Target, an avidin/streptavidin family protein from Fulvivirgaceae bacterium BMA12: MELIGTWFNNQGYTLFIESSDNHTISGDFRFDTEKGQRRIPIEGVIAPNGKHTFSLLFSIHWSQYIASVDGYTHFCIQLTHESKGIAFDAHWIRHPDRPERKRLKKGILHFSKFDFKELSLN
Starting binder, a nanobody: QVQLVESGGSLVQPGGSLRLSCAASGRTLSGFTVGWFRQAPGKEREFVAAIILALDLTNYADSAKGRFTLSRDNTKNTVYLQMNSLKPDDTAVYYCAAARRGRLLKSESDADYWGQGTQVTVSS

Predicted starting complex, target first:
Amino acid sequence: MELIGTWFNNQGYTLFIESSDNHTISGDFRFDTEKGQRRIPIEGVIAPNGKHTFSLLFSIHWSQYIASVDGYTHFCIQLTHESKGIAFDAHWIRHPDRPERKRLKKGILHFSKFDFKELSLN
Amino acid sequence: QVQLVESGGSLVQPGGSLRLSCAASGRTLSGFTVGWFRQAPGKEREFVAAIILALDLTNYADSAKGRFTLSRDNTKNTVYLQMNSLKPDDTAVYYCAAARRGRLLKSESDADYWGQGTQVTVSS
């Protein structure tokens, strides 16, 4: 499975994955600004969750990087060992630092190996 | 093209509440960061709050924390700013702004689109 490398999202996010030993990953989550990309380091795990499937799990604690943004986002990516690794969905769940009886928020980001900006230009 | 139209600006008493709306047309807001700036007479436009819609990440200026809350209604392509515990210092024209591709929206230069503004006046 080739998770290592750069993954692009059509809403401007980038996920860079660099494998470490055993079942962990490191990398960064990136978003564009007028002044260039901002990069938030990530560390996560690769967890088998079936005979042919595994999960990639990592989290961001936003206030460590953007002081005015509260809470955590937890990402889960489920893949198969047989996947070509050209695209995946990252499911996320978000909660505040202090739970004030609010529902958890959830969503999905789609990532692919193709840069959507360069693809539309070519 | 995205057109942003603010509404909901009004005269309110100190301690009162008001909800501003920013309705978008032309494109859906799902891939945008949408936020609010305000400009008091004789002052520069300042950041109030923004939401990165794809991640539901909200970002508030210190003056807004604890009093203002962003929300959205995707079916109406609209973002709201709920303002509570209003003070005379909150008197300003409030502008909706949007940035493409989920870009952080913290300064005027981050915005790609602007609304015309809606007046909020807090006075006794």

Residues of both chains are numbered sequentially along the sequences shown. The binder meets the target mainly through its second and third complementarity-determining loops, CDR2 and CDR3. In the starting design, the centre of the contact is Leu55 of CDR2, which sits among the target's Tyr13, Phe29, Trp62, Phe75, Trp92 and Leu109, a largely aromatic, greasy surface. Beside it, the binder's Asp56 forms a salt bridge with the target's Lys105 and a hydrogen bond from its backbone to Arg94, while Leu57 and Asn59 continue the contact towards Val69 and Ser68. CDR3 covers another edge, with Arg101 against Gly12 and Lys117, Arg103 against Asp32 and Thr33, and Leu104 against Phe31. Each effect reported below rests on how favourably a structure prediction model scores the interface; structures and outcomes alike are computed, not measured. Each candidate is compared with the reference, the best design so far, which at the outset is the starting binder.

The first candidate carries the substitution Ile52 to Phe in CDR2. It falls far behind the reference in the prediction. Ile52 only grazes the target's Tyr13, and for Phe52 the model settles on no reliable placement, so its new contacts are unknown. The added bulk of the aromatic ring may be poorly accommodated in this sequence, but the contacts cannot confirm it. The reference is unchanged.

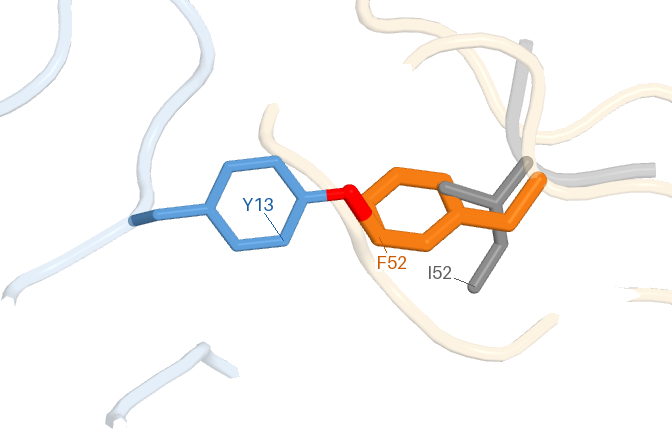
Ile52 to Phe in the binder, with the old side chain in gray, the new one in orange and the target's Tyr13 in blue. Here and below, any dashes link polar atoms that lie close in one sampled model; the text goes by what most predictions agree on, which may be fewer bonds.

Leu55 to Tyr alters the residue at the centre of the interface. By the model, this candidate is far less likely to bind than the reference. Leu55 touches all six residues of the greasy surface, from Tyr13 to Leu109, whereas Tyr55 has no dependable modelled position. Tyrosine is larger than leucine and brings a polar hydroxyl group, either of which could suit such an enclosed, nonpolar setting badly. Leu55 stays.

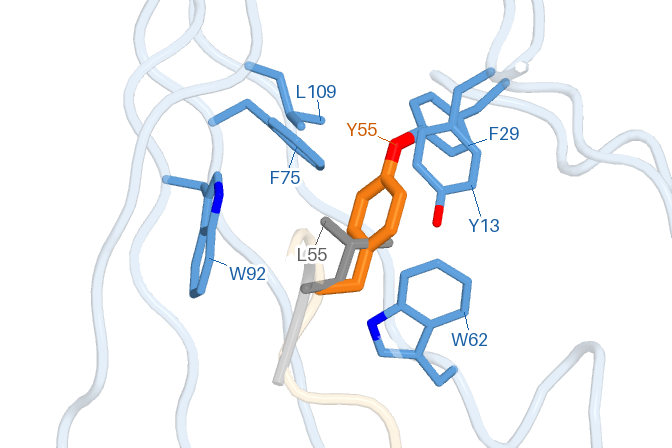
Leu55 to Tyr in the binder, shown with the target's Tyr13, Phe29, Trp62, Phe75, Trp92 and Leu109.

At the far end of CDR2, the next substitution is Asn59 to Val. The candidate scores below the reference, by a plain margin. Asn59 lies against the target's Ser68 and Val69; the placement of Val59 is too uncertain to compare. Valine could still meet Val69, but it cannot hydrogen-bond through its side chain, a likely drawback next to Ser68. Asn59 is retained.

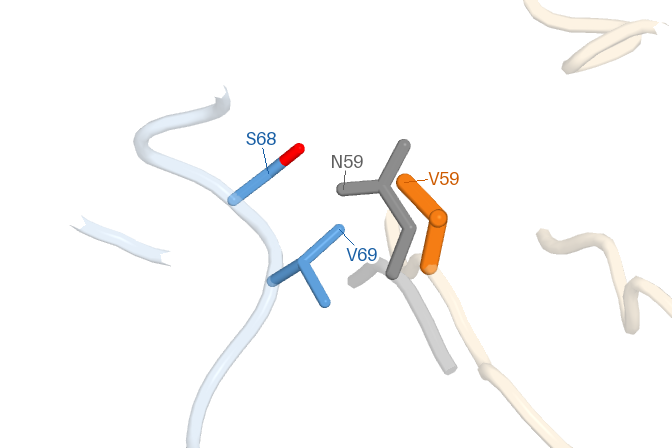
Asn59 to Val in the binder, beside the target's Ser68 and Val69.

Leu55 to Ser returns to the central position with a small, polar side chain. Binding is predicted to diminish greatly against the reference. The leucine's contacts with Tyr13, Phe29, Trp62, Phe75, Trp92 and Leu109 have no trustworthy counterpart in the new model. Serine is probably too short and too polar to replace the nonpolar contact that leucine makes there. The reference again keeps Leu55.

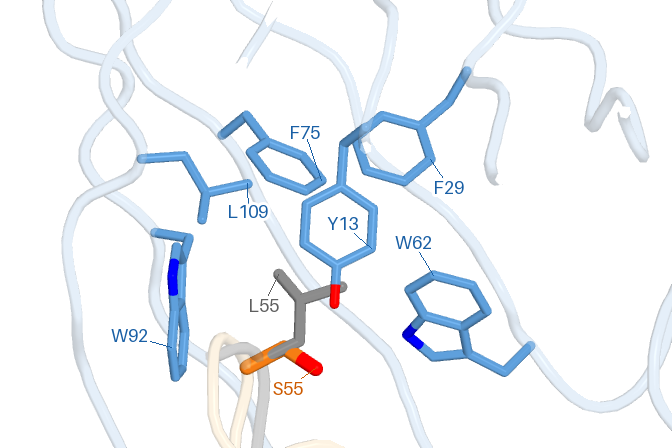
Leu55 to Ser in the binder, laid onto the earlier design's pose, with the target's Tyr13, Phe29, Trp62, Phe75, Trp92 and Leu109.

In CDR3, Arg101 to Leu exchanges a long, charged side chain for a shorter, nonpolar one. This candidate comes out behind the reference in the prediction. Arg101 rests on the target's Gly12 and Lys117, and no confident arrangement emerges for Leu101. Since Lys117 is itself positively charged, charge attraction is an unlikely source of arginine's advantage; its greater length and polarity may matter more. Arg101 remains.

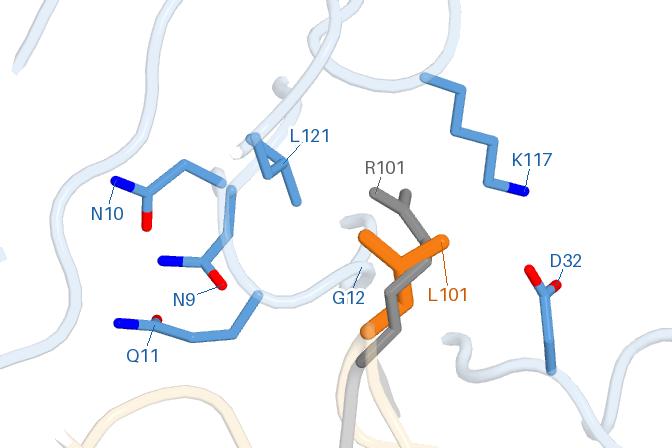
Arg101 to Leu in the binder, near the target's Gly12, Lys117 and neighbouring residues.

Asn59 to Asp keeps the side chain's size nearly constant but gives it a negative charge. The candidate scores above the reference, a plain gain. Where Asn59 merely lay against Ser68 and Val69, Asp59 hydrogen-bonds to Ser68 and still touches Val69. Elsewhere, the binder's Thr58 gains a hydrogen bond to the target's Asp97, and Lys106 gains one to Ser68. The stronger polar link to Ser68 plausibly contributes. Asp59 is carried forward, and the reference now contains it.

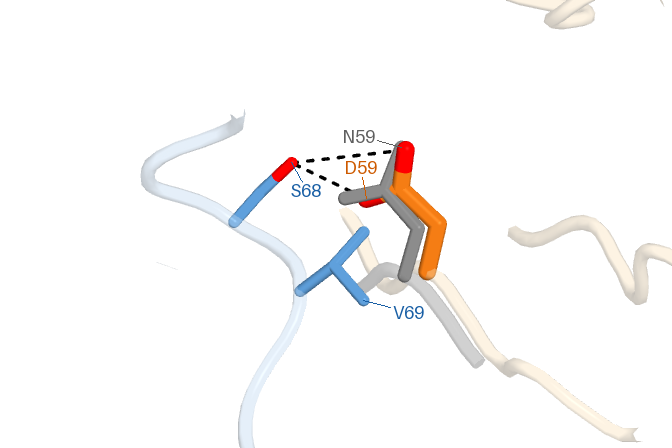
Asn59 to Asp in the binder, beside the target's Ser68 and Val69.

With Asp59 in place, Ile52 to Phe is tried again. This time it comes out ahead of the reference in the prediction. The listed contacts do not explain why: Phe52, like Ile52, only grazes Tyr13, while Thr58 loses its hydrogen bond to Asp97 and Leu104 its contact with Phe31. What the pair of results does show is that the effect of a substitution can depend on the sequence around it, here a background differing only at position 59. Phe52 joins Asp59 in the reference.

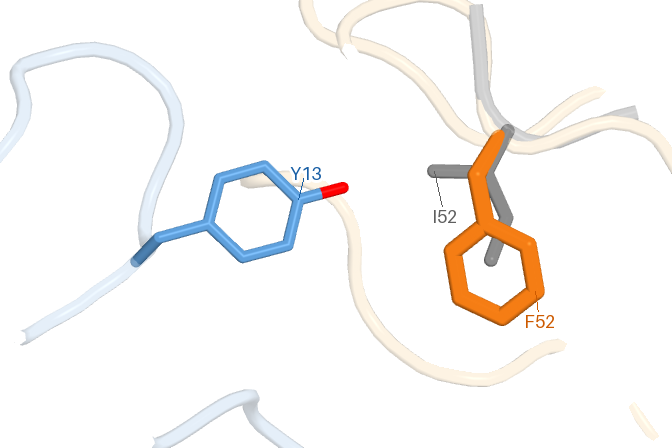
Ile52 to Phe in the binder that already carries Asp59, with the target's Tyr13.

Thr58 to Pro changes the residue between Leu57 and Asp59. The substitution is predicted to boost binding, again plainly. Thr58 has slight contact with Ser68 and Val69, and Pro58 has equally slight contact with Val69 and Arg94, so its own touch on the target says little. The neighbours change more: Phe52 now lies against the target's Ile66, and Asp56 gains a salt bridge with Arg94. Proline's restricted backbone may help hold CDR2 in a suitable shape, though that is an inference. The reference now carries Phe52, Pro58 and Asp59.

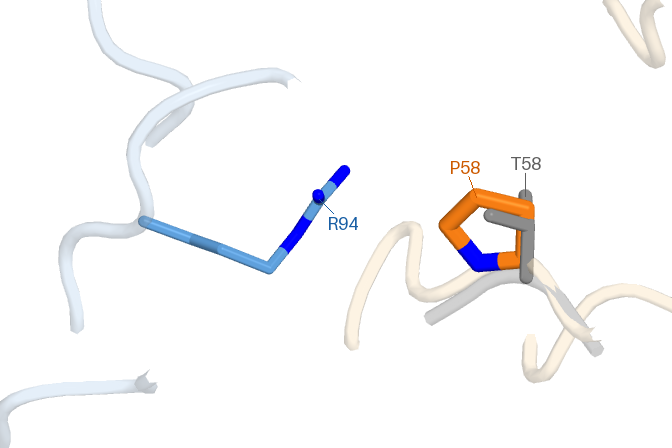
Thr58 to Pro in the binder, close to the target's Arg94.

Phe32 to Arg moves to CDR1, at a residue with no lasting contact with the target before or after the change. Even so, the candidate is far less likely to bind, by the model. Phe52 loses Ile66 and Leu55 loses Tyr13; Ala54 trades Gln11 for Tyr13. Arg101 newly touches Gln11, and Gly102 gains a backbone-to-backbone hydrogen bond with Asp32. Replacing an aromatic residue with a charged one may disturb how the binder's own loops support each other. Phe32 is kept.

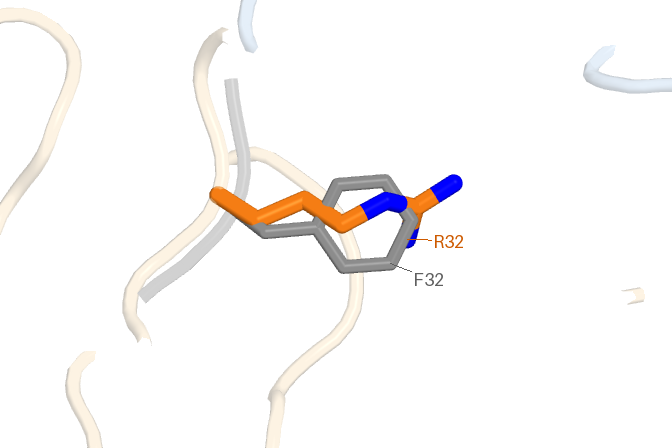
Phe32 to Arg in the binder's CDR1, with no target residue near enough to appear.

Arg103 to Thr shortens a CDR3 side chain and removes its charge. The candidate falls plainly behind the reference in the prediction, although Thr103 still touches the same two target residues, Asp32 and Thr33. There are even gains elsewhere, as the backbone of Ser30 hydrogen-bonds to Gln11 and Ala54 meets Tyr13. A positive charge near the acidic Asp32 may be what is missed, although no salt bridge is listed for Arg103. The arginine stays in the reference.

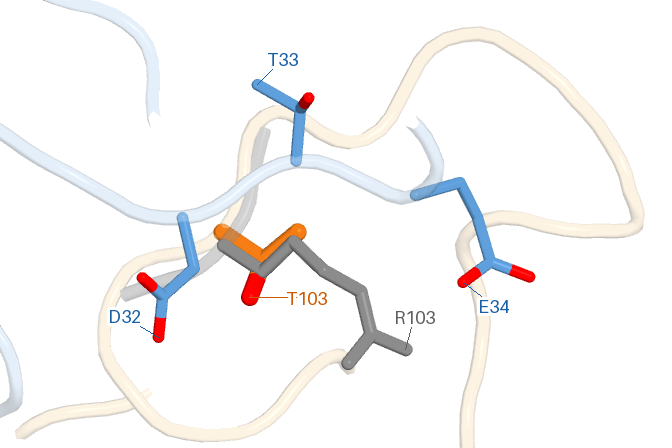
Arg103 to Thr in the binder, facing the target's Asp32, Thr33 and Glu34.

Ser107 to Arg places a new positive charge in CDR3. The candidate scores level with the reference, neither clearly above nor below it. Ser107 just reaches the target's Glu34; Arg107 forms a salt bridge with it but also brings its charge close to Lys35. Attraction to one and repulsion from the other may roughly cancel. The substitution is not carried forward.

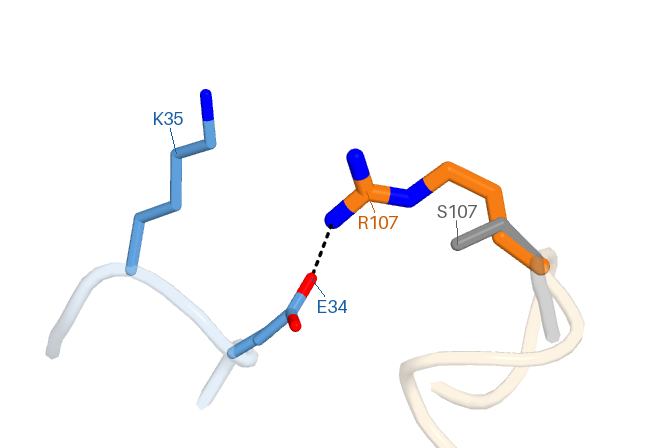
Ser107 to Arg in the binder, between the target's Glu34 and Lys35.

Ala99 to Ser adds a hydroxyl group at the base of CDR3, where neither residue has lasting contact with the target. Binding is predicted to diminish, by a plain margin. Arg101 gives up Gly12 and Lys117 and instead hydrogen-bonds to the backbone of Asn10, while Leu104 loses Ile66. New contacts from Ser30 to Gln11 and from Lys65 to Ser68 do not make up the difference. The small, nonpolar alanine may suit its surroundings within the binder better. Ala99 remains.

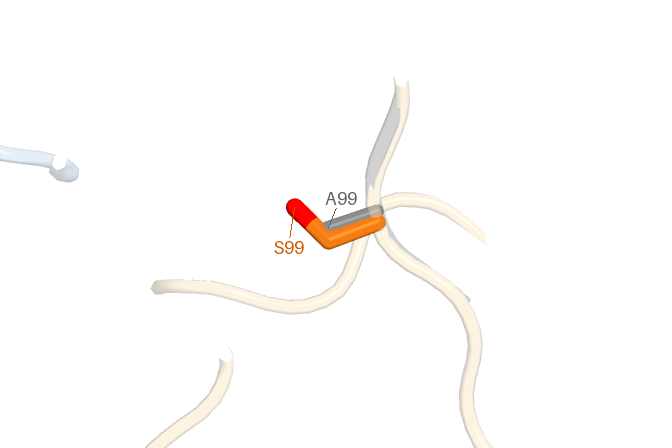
Ala99 to Ser in the binder's CDR3, with no target residue near enough to appear.

Leu104 to Pro affects a residue that holds the target in two ways, through side-chain contact with Phe31, Thr33 and Ile66 and through a backbone-to-backbone hydrogen bond with Asp32. The candidate comes out far behind in the prediction. Pro104 keeps Phe31 and Thr33 but loses Ile66 and the hydrogen bond; Phe52 also leaves Ile66, and Asp56 loses its salt bridge with Lys105. Proline's smaller side chain and constrained backbone are a plausible cause. Leu104 is retained.

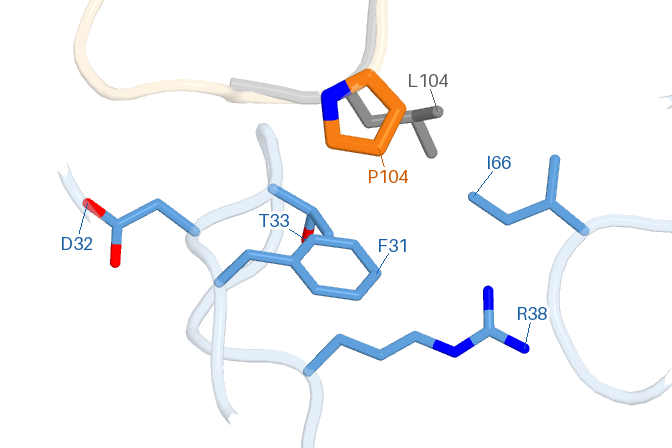
Leu104 to Pro in the binder, with the target's Phe31, Asp32, Thr33, Arg38 and Ile66.

Gly31 to Ile puts a bulky, nonpolar side chain into CDR1. By the model, the candidate is much less likely to bind than the reference, even though contact increases: Gly31 only skims the target's Gln11, and Ile31 lies firmly against it. A large nonpolar group beside a polar glutamine may be a poor match, or may crowd the loop. Gly31 stays.

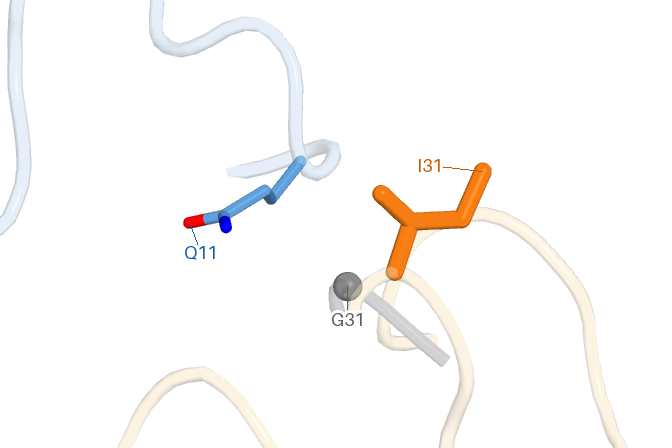
Gly31 to Ile in the binder, against the target's Gln11.

Phe52 to Leu replaces the aromatic ring with a smaller, aliphatic side chain. The candidate scores far below the reference. Phe52 lies against Ile66, whereas Leu52 loses that contact and only grazes Tyr13; a new contact between Ala54 and Tyr13 does not compensate. Leucine probably lacks the size to fill the same space. Phe52 is kept.

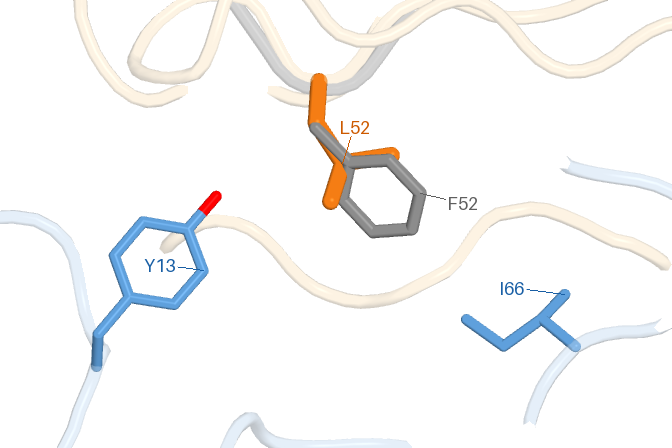
Phe52 to Leu in the binder, with the target's Tyr13 and Ile66.

The overall best design is therefore the starting binder with Ile52 to Phe, Thr58 to Pro and Asn59 to Asp, and it scores far above the start in the prediction.

Best design: QVQLVESGGSLVQPGGSLRLSCAASGRTLSGFTVGWFRQAPGKEREFVAAIFLALDLPDYADSAKGRFTLSRDNTKNTVYLQMNSLKPDDTAVYYCAAARRGRLLKSESDADYWGQGTQVTVSS

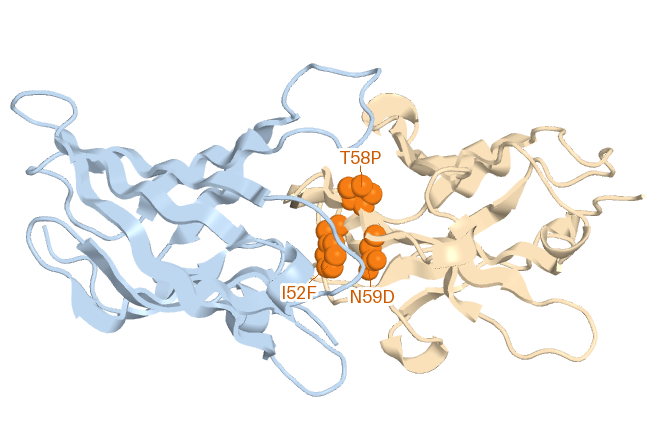
The whole complex, with the target in pale blue, the binder in pale orange and the side chains at positions 52, 58 and 59 as orange spheres.

Taken together, the predictions favor a binder that presents a medium-sized, nonpolar side chain at position 55 to the target's Tyr13, Trp62, Trp92 and Leu109; both the larger, hydroxyl-bearing tyrosine and the small, polar serine fare badly there. Next to it, Asp56 suits the basic pair Arg94 and Lys105, although it was never varied. At position 59, an acidic side chain that can hydrogen-bond to Ser68 is preferred to asparagine, and valine is best avoided. Phenylalanine at 52 is favored only once Asp59 is present, and with Pro58 also in place it should not be cut back to leucine. Proline helps at 58 but harms at 104, where leucine both touches nonpolar residues and keeps a backbone link to Asp32.

Along CDR3, arginine is favored at 101 over leucine and at 103 over threonine, while an added arginine at 107 brings no clear benefit beside the mixed charges of Glu34 and Lys35. Residues with little or no target contact also deserve care: Gly31, Phe32 and Ala99 all score worse when replaced by the residues tried here, perhaps because they help shape the loops. More contacts alone are not a reliable guide, as Ile31 shows.